How does a binder hold a surface that is both charged and greasy? This site on a HigA family addiction module antidote protein sets an acidic helix beside aromatic and aliphatic side chains, with an N-terminal loop at its edge. Covering nonpolar groups is generally favorable, but carboxylates need new partners when they lose their water.

The binder is a nanobody. All structures and binding effects here are computed predictions, not experimental measurements.

Target sequence: MLQHAAHPGEVLKDELEELGITPTELARQIDVPANRMSQIIQGKRSITGDTALRLGHWFKTDPQFWMNLQAQFDLVAAQETAGETIQALPTRPTEQGASTQPR

Starting nanobody: EVQLVESGGGLVQPGGSLRLSCAASGFTLRFFKMSWVRQAPGKGLEWIGRIFVVGGTKYNPSLKSLVTISRDNSKNTLYLQMNSLRAEDTATYYCATSTYSRRNRLGADYWGQGTTVTVSS

This is the structural model for those sequences.
């Protein structure tokens, strides 16, 4: 189980700082509202499929990268808040080979 | 837990080449900035270079012509290729994950134990 994941906004912020472009300018170039970009950068908003496509186009990378990063973050965050509770829940019953329990 | 394990060090002749590996576990290496750093005997830490998540690589100017950082995401492994090695490249080599500046979700820096490279005839 992965124990650490970076928020997509932190990753994006760091990459933009290396390139010397502001989040506001990136938002303008990919036609995303500036407040949405700001919220993503601050870690307050998730990257959606639409945003991932726009980032993938701009960065010339597979947009799946951004969706995978978001998914990993969401799973790790959920595990941190509810992981033990979820592990205590039942799992799907195993069908026995000789069972006569119709459903 | 995060672990970084360097390997591939050893004795190499001057002028030779060597590729070091850094196997990562506990996180997906593809999503983190990664760095190579070295420490020669009796000296301080020297930054070699960094690989960014999407942007590429940045190198110490004095080493730029001698080193190449790459990664293989399918193996969750970082590499350092070194060429034209000299006696002064004798050092312990470390990989490290660079922390983000924000305080949420990312913890302290993580370092491997290092792998030793000795350049000698």
């Amino acid at each position: 189980m992965l124990q650490h994941a970076a928020h997509p906004g932190e990753v994006l912020k760091d990459e933009l700082e290396e390139l010397g472009i502001t989040p506001t300018e990136l938002a303008r170039q990919i036609d995303v509202p500036a407040n949405r970009m700001s919220q993503i950068i601050q870690g307050k908003r998730s990257i959606t499929g639409d945003t991932a496509l726009r980032l993938g186009h701009w960065f010339k990378t597979d947009p799946q990268f951004w969706m995978n990063l978001q998914a990993q973050f969401d799973l790790v965050a959920a595990q941190e808040t509810a992981g033990e509770t979820i592990q205590a829940l039942p799992t799907r019953p195993t069908e026995q080979g000789a069972s006569t329990q119709p459903r | 837990e995060v672990q970084l394990v360097e390997s591939g060090g050893g004795l190499v002749q001057p002028g030779g080449s060597l590729r070091l590996s850094c196997a990562a576990s506990g996180f997906t290496l593809r999503f983190f900035k990664m760095s190579w750093v070295r420490q020669a005997p009796g000296k301080g830490l020297e930054w070699i270079g960094r690989i960014f998540v999407v942007g590429g690589t940045k190198y110490n100017p004095s080493l730029k012509s001698l080193v190449t950082i790459s990664r293989d995401n399918s193996k969750n492994t970082l590499y350092l290729q070194m060429n034209s090695l000299r006696a002064e490249d004798t050092a312990t080599y470390y990989c490290a994950t660079s922390t983000y500046s924000r305080r949420n979700r990312l913890g302290a820096d993580y370092w491997g134990q290092g792998t030793t490279v000795t350049v000698s005839s």

Each design modifies the best sequence so far, called the parent sequence. Substitutions are always in the binder, and numbering runs sequentially along each chain rather than by an antibody scheme.

## An acid in CDR1

What does T28→D do? Predicted affinity holds about level, so the parent sequence stays. Binder T28 hydrogen-bonds to target Q72, whereas aspartate only grazes Q72 and target L2. Binder R30 also leaves target F65, and neither loss appears costly.

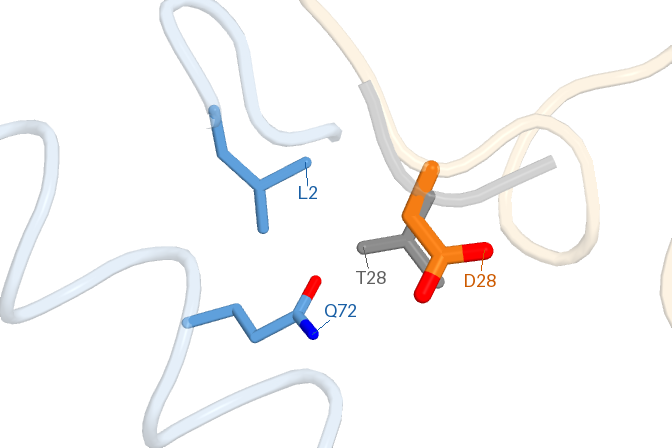
T28→D near target L2 and Q72, with the old side chain gray, the new one orange and target residues blue. In every panel, a dashed line is a polar contact in that particular model; only those that persist from model to model count as bonds in the text.

## Changes across the loops

How does F32→N + V53→N + R102→Y + Y110→L fare? Predicted affinity falls steeply, and no reliable pose emerges. In the parent sequence, F32 rests on target A5 and A6, and V53 on target V11 and F65, while R102 and Y110 hardly reach the target. Putting polar asparagines on nonpolar surfaces is the likeliest problem, though no substitution is isolated.

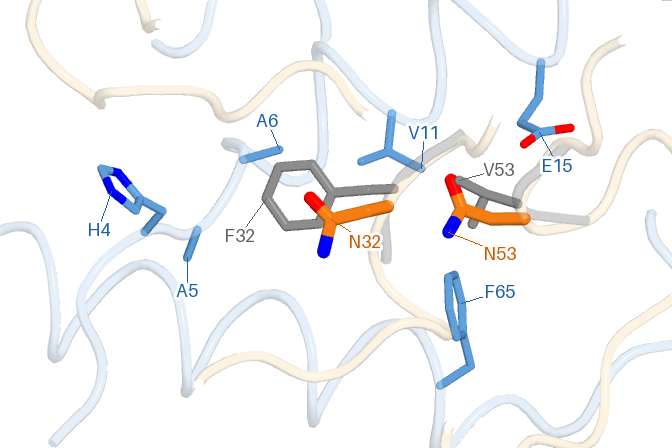
V53→N and F32→N with target A5, A6, V11, E15 and F65.

## Flexible chains for rings

Can F31→M + Y100→R stand in for two aromatics? The design is a poorer predicted binder, with uncertain placement. Binder F31 lies against target F65, N68, L69 and Q72, and binder Y100 against target A6, E10, V11 and D14. Either replacement could disturb that packing.

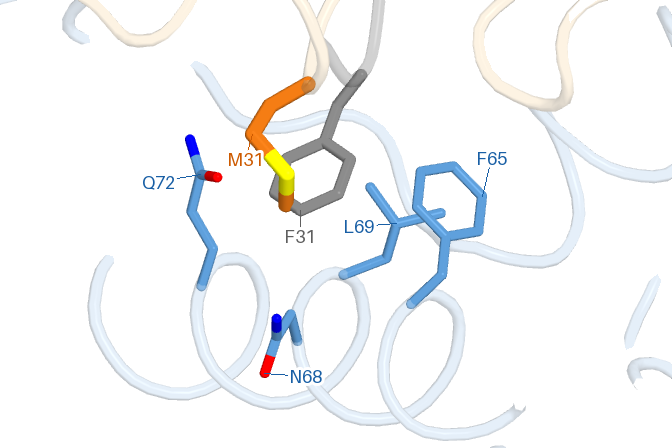
F31→M with target F65, N68, L69 and Q72.

## The charges of CDR1

What follows from R30→E + K33→Y? Predicted affinity decreases, and the pose is unresolved. Originally, binder R30 touches target F65 and binder K33 forms a salt bridge with target D14. A new acid near an acidic site, or a bulky ring at position 33, could be responsible.

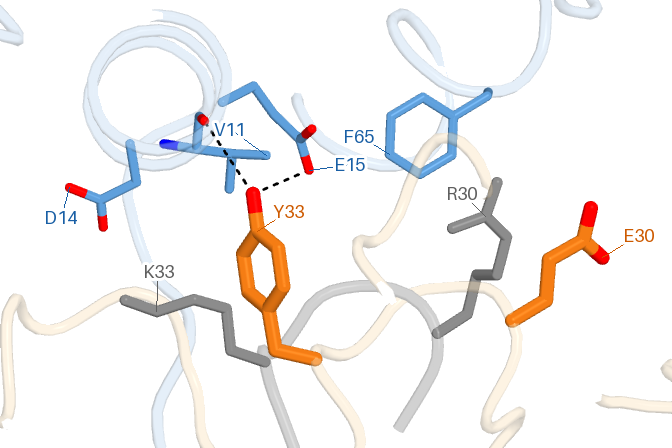
K33→Y and R30→E with target V11, D14, E15 and F65.

## Aspartate with isoleucine

What about T28→D + V54→I? It comes out ahead in the prediction and becomes the parent sequence. In CDR2, isoleucine keeps valine's contacts with target E15, F59 and F65 and also reaches W66. Binder D28 now meets target L2 and hydrogen-bonds to Q72, while binder R30 and V53 lose some packing. Since T28→D alone changes little, the extra nonpolar carbon against the target's aromatics probably helps, at least in this pairing.

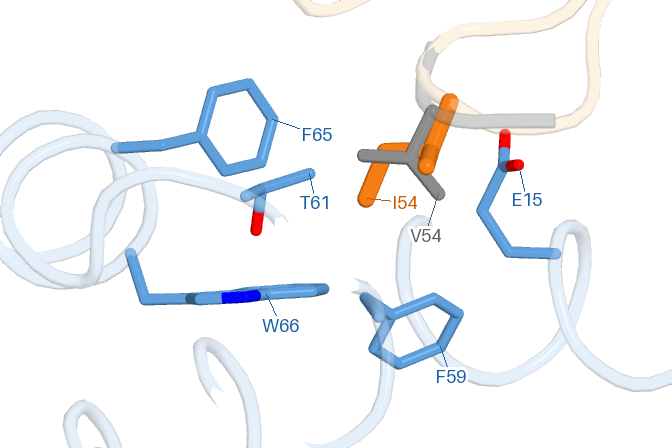
V54→I with target E15, F59, T61, F65 and W66.

## Proline in CDR2

Does V53→P + R102→S matter? The score hardly moves, and neither substitution is kept. Proline still packs against target V11 and F65 but has no amide hydrogen to donate, and the backbone bonds from binder positions 53 and 55 to target E15 disappear. Position 102 has no stable contact either way. The contacts do not explain why these losses are tolerated.

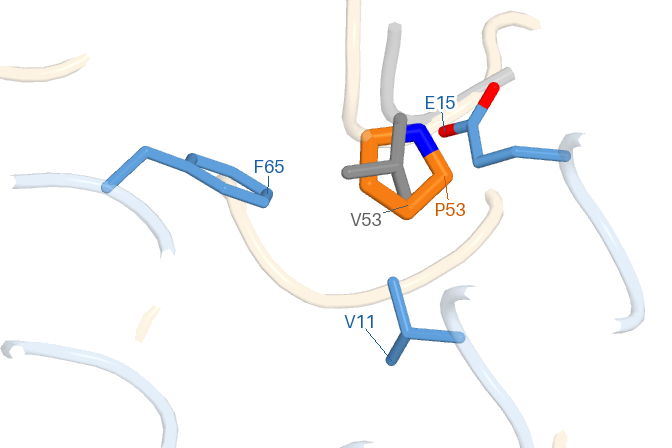
V53→P with target V11, E15 and F65.

## Arginine at position 54

How does I54→R compare? It is inferior by the score. Arginine hydrogen-bonds to target T61 and the backbone of F59, but gives up packing on F65 and W66. Binder positions 54 and 55 also lose their backbone bonds to target E15. The new polar contacts apparently cannot replace a compact nonpolar fit.

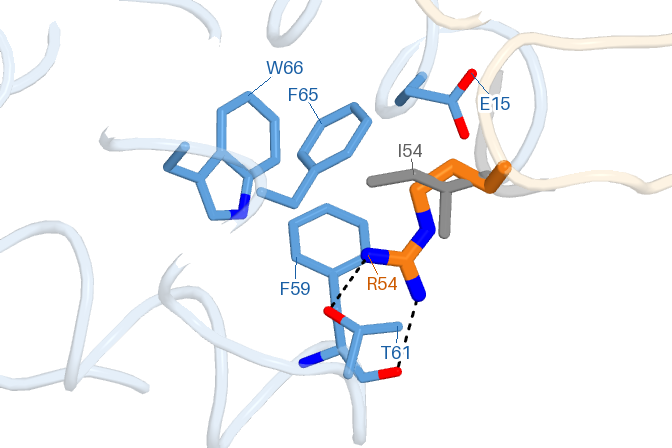
I54→R with target E15, F59, T61, F65 and W66.

## Neutral side chains

What happens with D28→S + R103→Q? Predicted affinity falls. Serine only brushes target L2, losing aspartate's packing and its hydrogen bond to target Q72. Binder position 103 makes no lasting contact before or after, so the lost hold on Q72 is the more plausible cause.

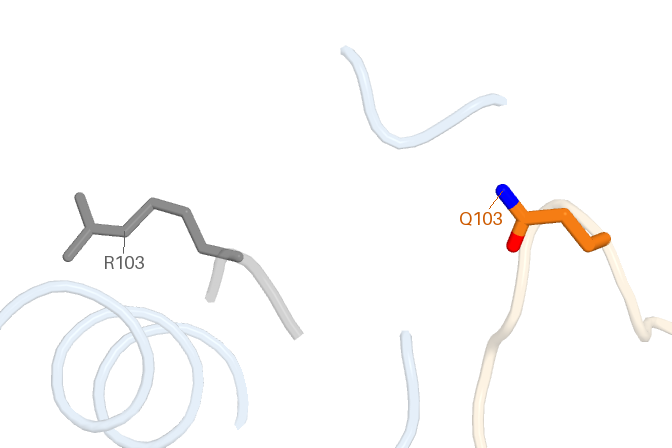
R103→Q, with the old binder laid onto the new pose and no target residue close enough to draw.

## A side chain at position 55

What does G55→T change? Predicted affinity rises, and T55 joins the parent sequence. Glycine offers only a backbone hydrogen bond to target E15. Threonine keeps it, adds a side-chain bond and packs against target E15 and L19, while binder V53 regains its packing on E15. A hydroxyl beside a methyl group seems well suited to a carboxylate beside a leucine.

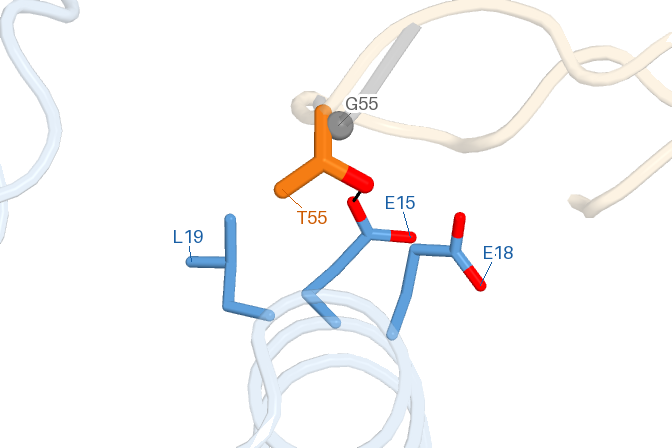
G55→T with target E15, E18 and L19.

## Small polar swaps

Does G26→S + S101→N shift the balance? Predicted affinity is essentially unchanged, and the parent sequence stands. Serine preserves glycine's backbone bonds to target Q3 and H4 and adds packing on Q3. Binder position 101, previously without a steady partner, only skims target A5.

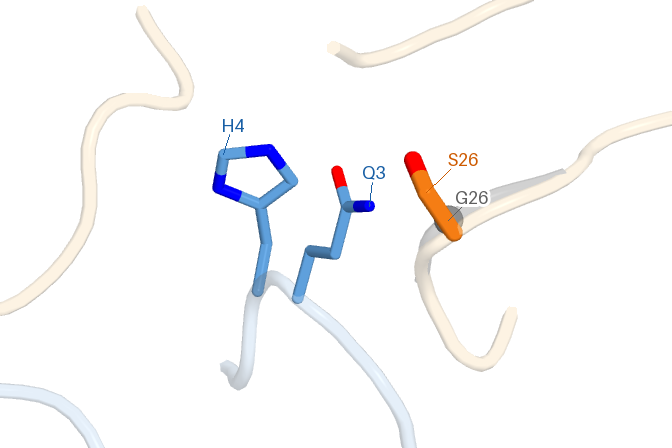
G26→S with target Q3 and H4.

## Reversions and prolines

Where does D28→T + I54→V + T99→P + Y100→P land? It is about level by the score and is not adopted. Threonine keeps the bond to target Q72, and valine here reaches the same residues as isoleucine, so isoleucine's advantage may depend on context. In CDR3, position 99 loses target H4, while position 100 keeps target E10 and adds V11. Binder T55 also gains target F59, so gains may offset losses.

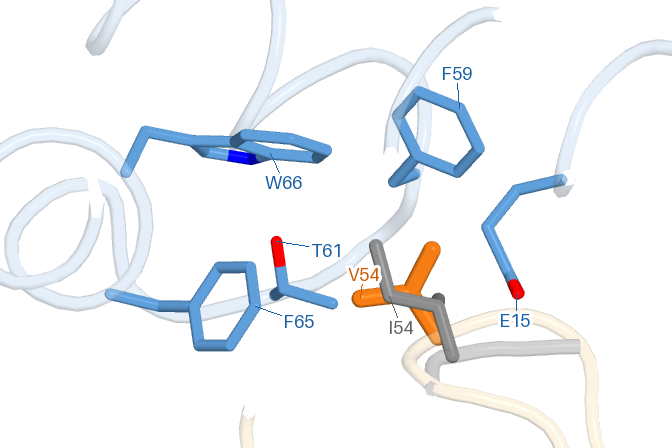
I54→V with target E15, F59, T61, F65 and W66.

## Position 33 and CDR3

What comes of K33→Y + T99→P + Y100→H + G107→D? It finishes far behind in the prediction. Tyrosine trades lysine's salt bridge with target D14 for a hydrogen bond to E15. Binder positions 99 and 100 are left with glancing contacts, and 107 still has no steady one. The pose shifts, giving binder R50 a salt bridge with target E18 but breaking the backbone bonds to target Q3 and H4. The bulky tyrosine may be displacing the binder.

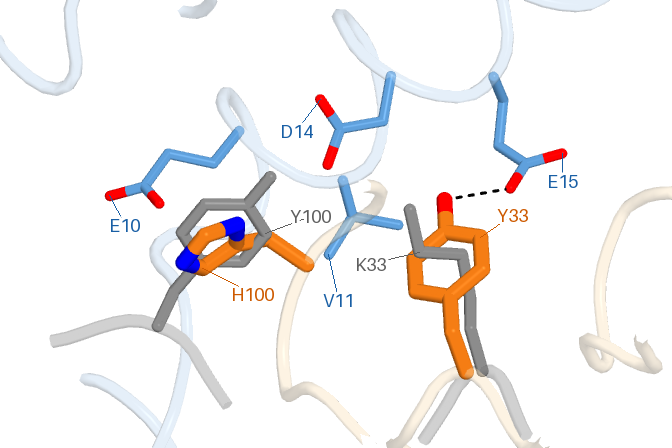
Y100→H and K33→Y with target E10, V11, D14 and E15, the old binder laid onto the new pose.

## Proline in CDR1

How about F31→P + R103→S? Predicted affinity decreases sharply. Proline touches target A6 and L69 but loses the ring's contacts with F65, N68 and Q72, and nearby binder G26, D28 and F32 lose contacts too. Binder S103 merely grazes target F73, and extra packing by binder Y100 does not compensate. This suggests that F31 helps seat all of CDR1.

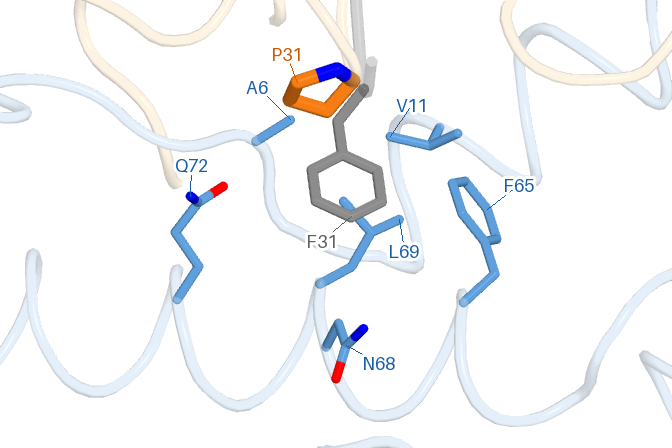
F31→P with target A6, F65, N68, L69 and Q72.

## A charge reversal

Does R105→E register? The prediction is about the same, and the parent sequence is retained. Neither side chain at this CDR3 position stays in contact with the target, which probably explains the indifference.

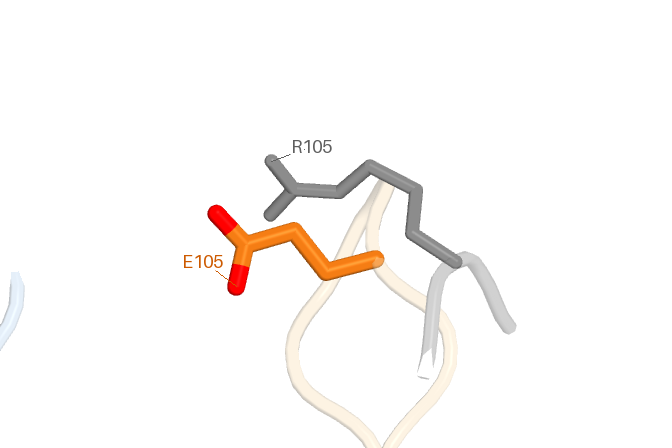
R105→E, with no target residue close enough to draw.

## Aspartate with leucine

What is the effect of G26→D + F31→L? The design is a much poorer predicted binder. Leucine retains target L69 and Q72 but not F65 or N68. Aspartate sits loosely by the target's N-terminus without glycine's backbone bonds, and binder E1 and D28 lose their hydrogen bonds as well. Either substitution could be loosening CDR1.

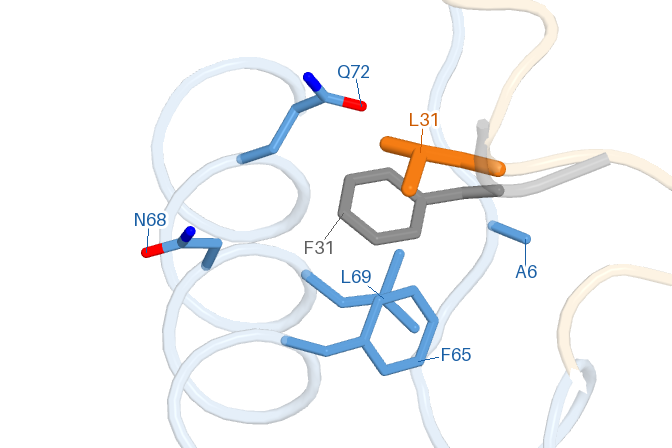
F31→L with target F65, N68, L69 and Q72.

## Histidine at position 100

What does Y100→H do alone? Predicted affinity stays roughly where it is, and the parent sequence is unchanged. Tyrosine's packing on target E10 gives way to faint contact with H4 and E10, while binder T99 gains a backbone bond to target H4. Tyrosine appears dispensable here.

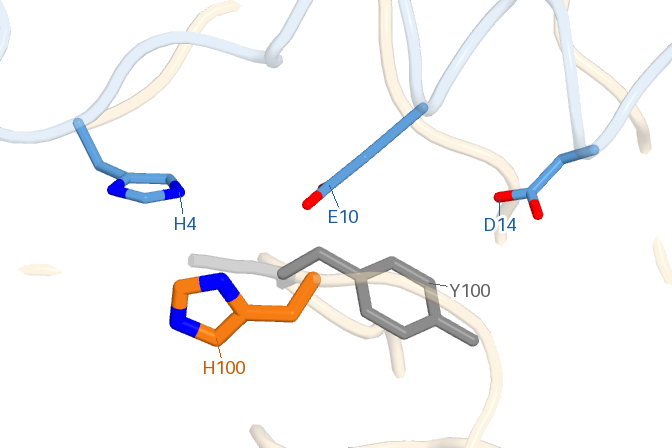
Y100→H with target H4, E10 and D14.

## Familiar substitutions recombined

How does D28→T + K33→Y + I54→V + Y100→P perform? It is far inferior by the score, with no trustworthy pose. The replaced residues contact target Q72, D14, the aromatic patch and E10, respectively. All but K33→Y are tolerated together in the earlier design containing T99→P, so suspicion again falls on tyrosine at position 33.

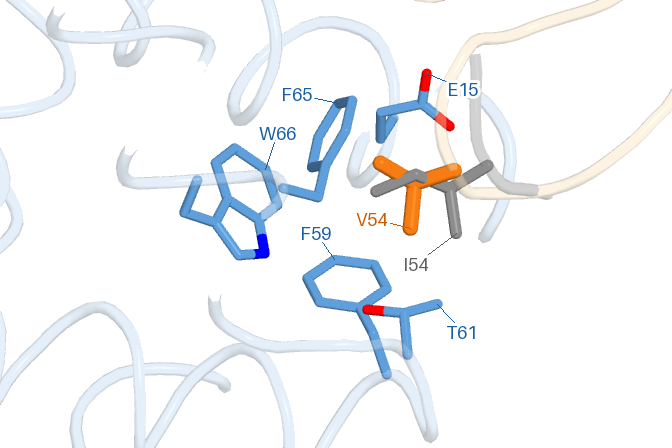
I54→V with target E15, F59, T61, F65 and W66.

## More polar loops

And G26→N + F31→K + F32→Y + Y100→K? Predicted affinity falls a long way, and the binder cannot be placed with confidence. In the parent sequence, G26 and F32 hold the target's N-terminal loop, F31 covers the patch around target F65 and L69, and Y100 meets target E10. Lysine on that largely nonpolar patch is a plausible cause, though the others may contribute.

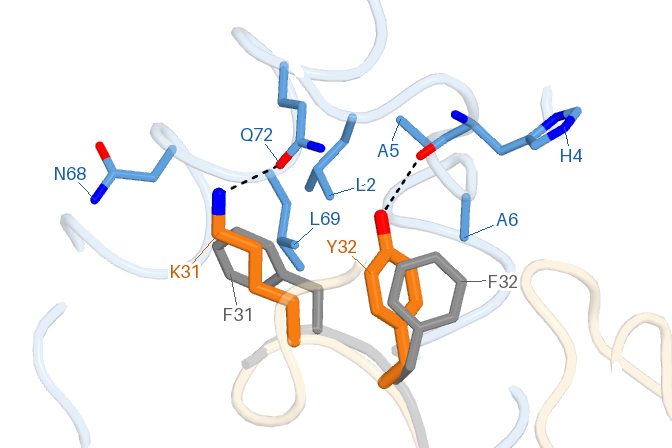
F31→K and F32→Y with target H4, A5, A6, N68, L69 and Q72.

## Glycine at position 33

What happens with K33→G + Y100→H + R105→E + G107→D? Predicted affinity increases, and all four substitutions are kept. Histidine only brushes target E10, and the other new residues make no steady contact. With lysine's salt bridge gone, binder R50 pairs with target D14, binder F52 packs against D14, and the backbone of binder S101 bonds to target E10. Binder E1 loses its bond to target Q3, and binder V53 its packing on target E15.

Glycine may make room for this rearrangement. Y100→H and R105→E each do little alone, but the effect of K33→G cannot be separated from that of G107→D or the combination.

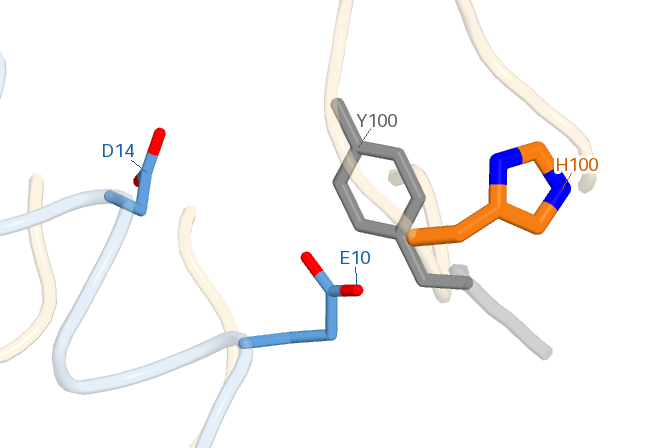
Y100→H with target E10 and D14.

## What this target wants

That last design is the best overall and a far better predicted binder than the start, with a confidently modelled interface. It carries T28→D + K33→G + V54→I + G55→T + Y100→H + R105→E + G107→D.

Final nanobody: EVQLVESGGGLVQPGGSLRLSCAASGFDLRFFGMSWVRQAPGKGLEWIGRIFVITGTKYNPSLKSLVTISRDNSKNTLYLQMNSLRAEDTATYYCATSTHSRRNELDADYWGQGTTVTVSS

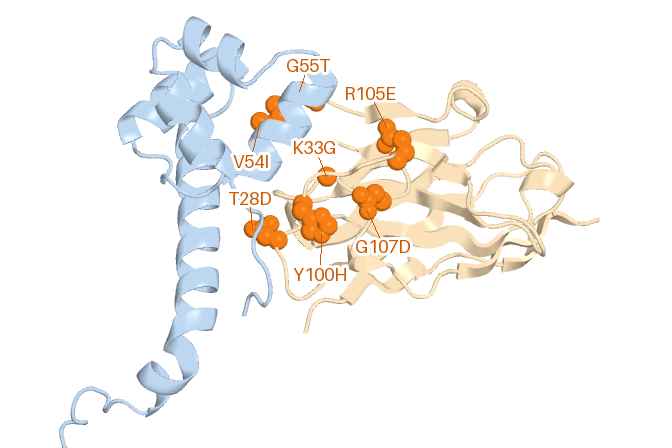
The final complex, with the target pale blue, the binder pale orange and side chains that differ from the start as orange spheres.

In CDR1, the predictions favor phenylalanine at 31 against target F65, N68, L69 and Q72. Every design replacing it falls behind, though none changes it alone. Binder F32 and a small residue at 26, glycine or serine, hold the target's N-terminal loop, while aspartate or threonine at 28 bonds to target Q72.

In CDR2, they favor compact nonpolar side chains at 53 and 54 against target V11 and the aromatic patch. Threonine at 55, bonding to target E15, is the clearest single gain. Along the acidic helix, the final binder pairs R50 and R102 with target D14, packs F52 beside them and bonds S101 to target E10 and K13. Placement of charge seems to matter more than net charge, and binder positions 100 and 105 tolerate change.

The predictions argue against arginine at 54 and, from combined substitutions, against tyrosine at 33, asparagines at 32 and 53, and changes that pull CDR1 away from the target's N-terminal loop or Q72.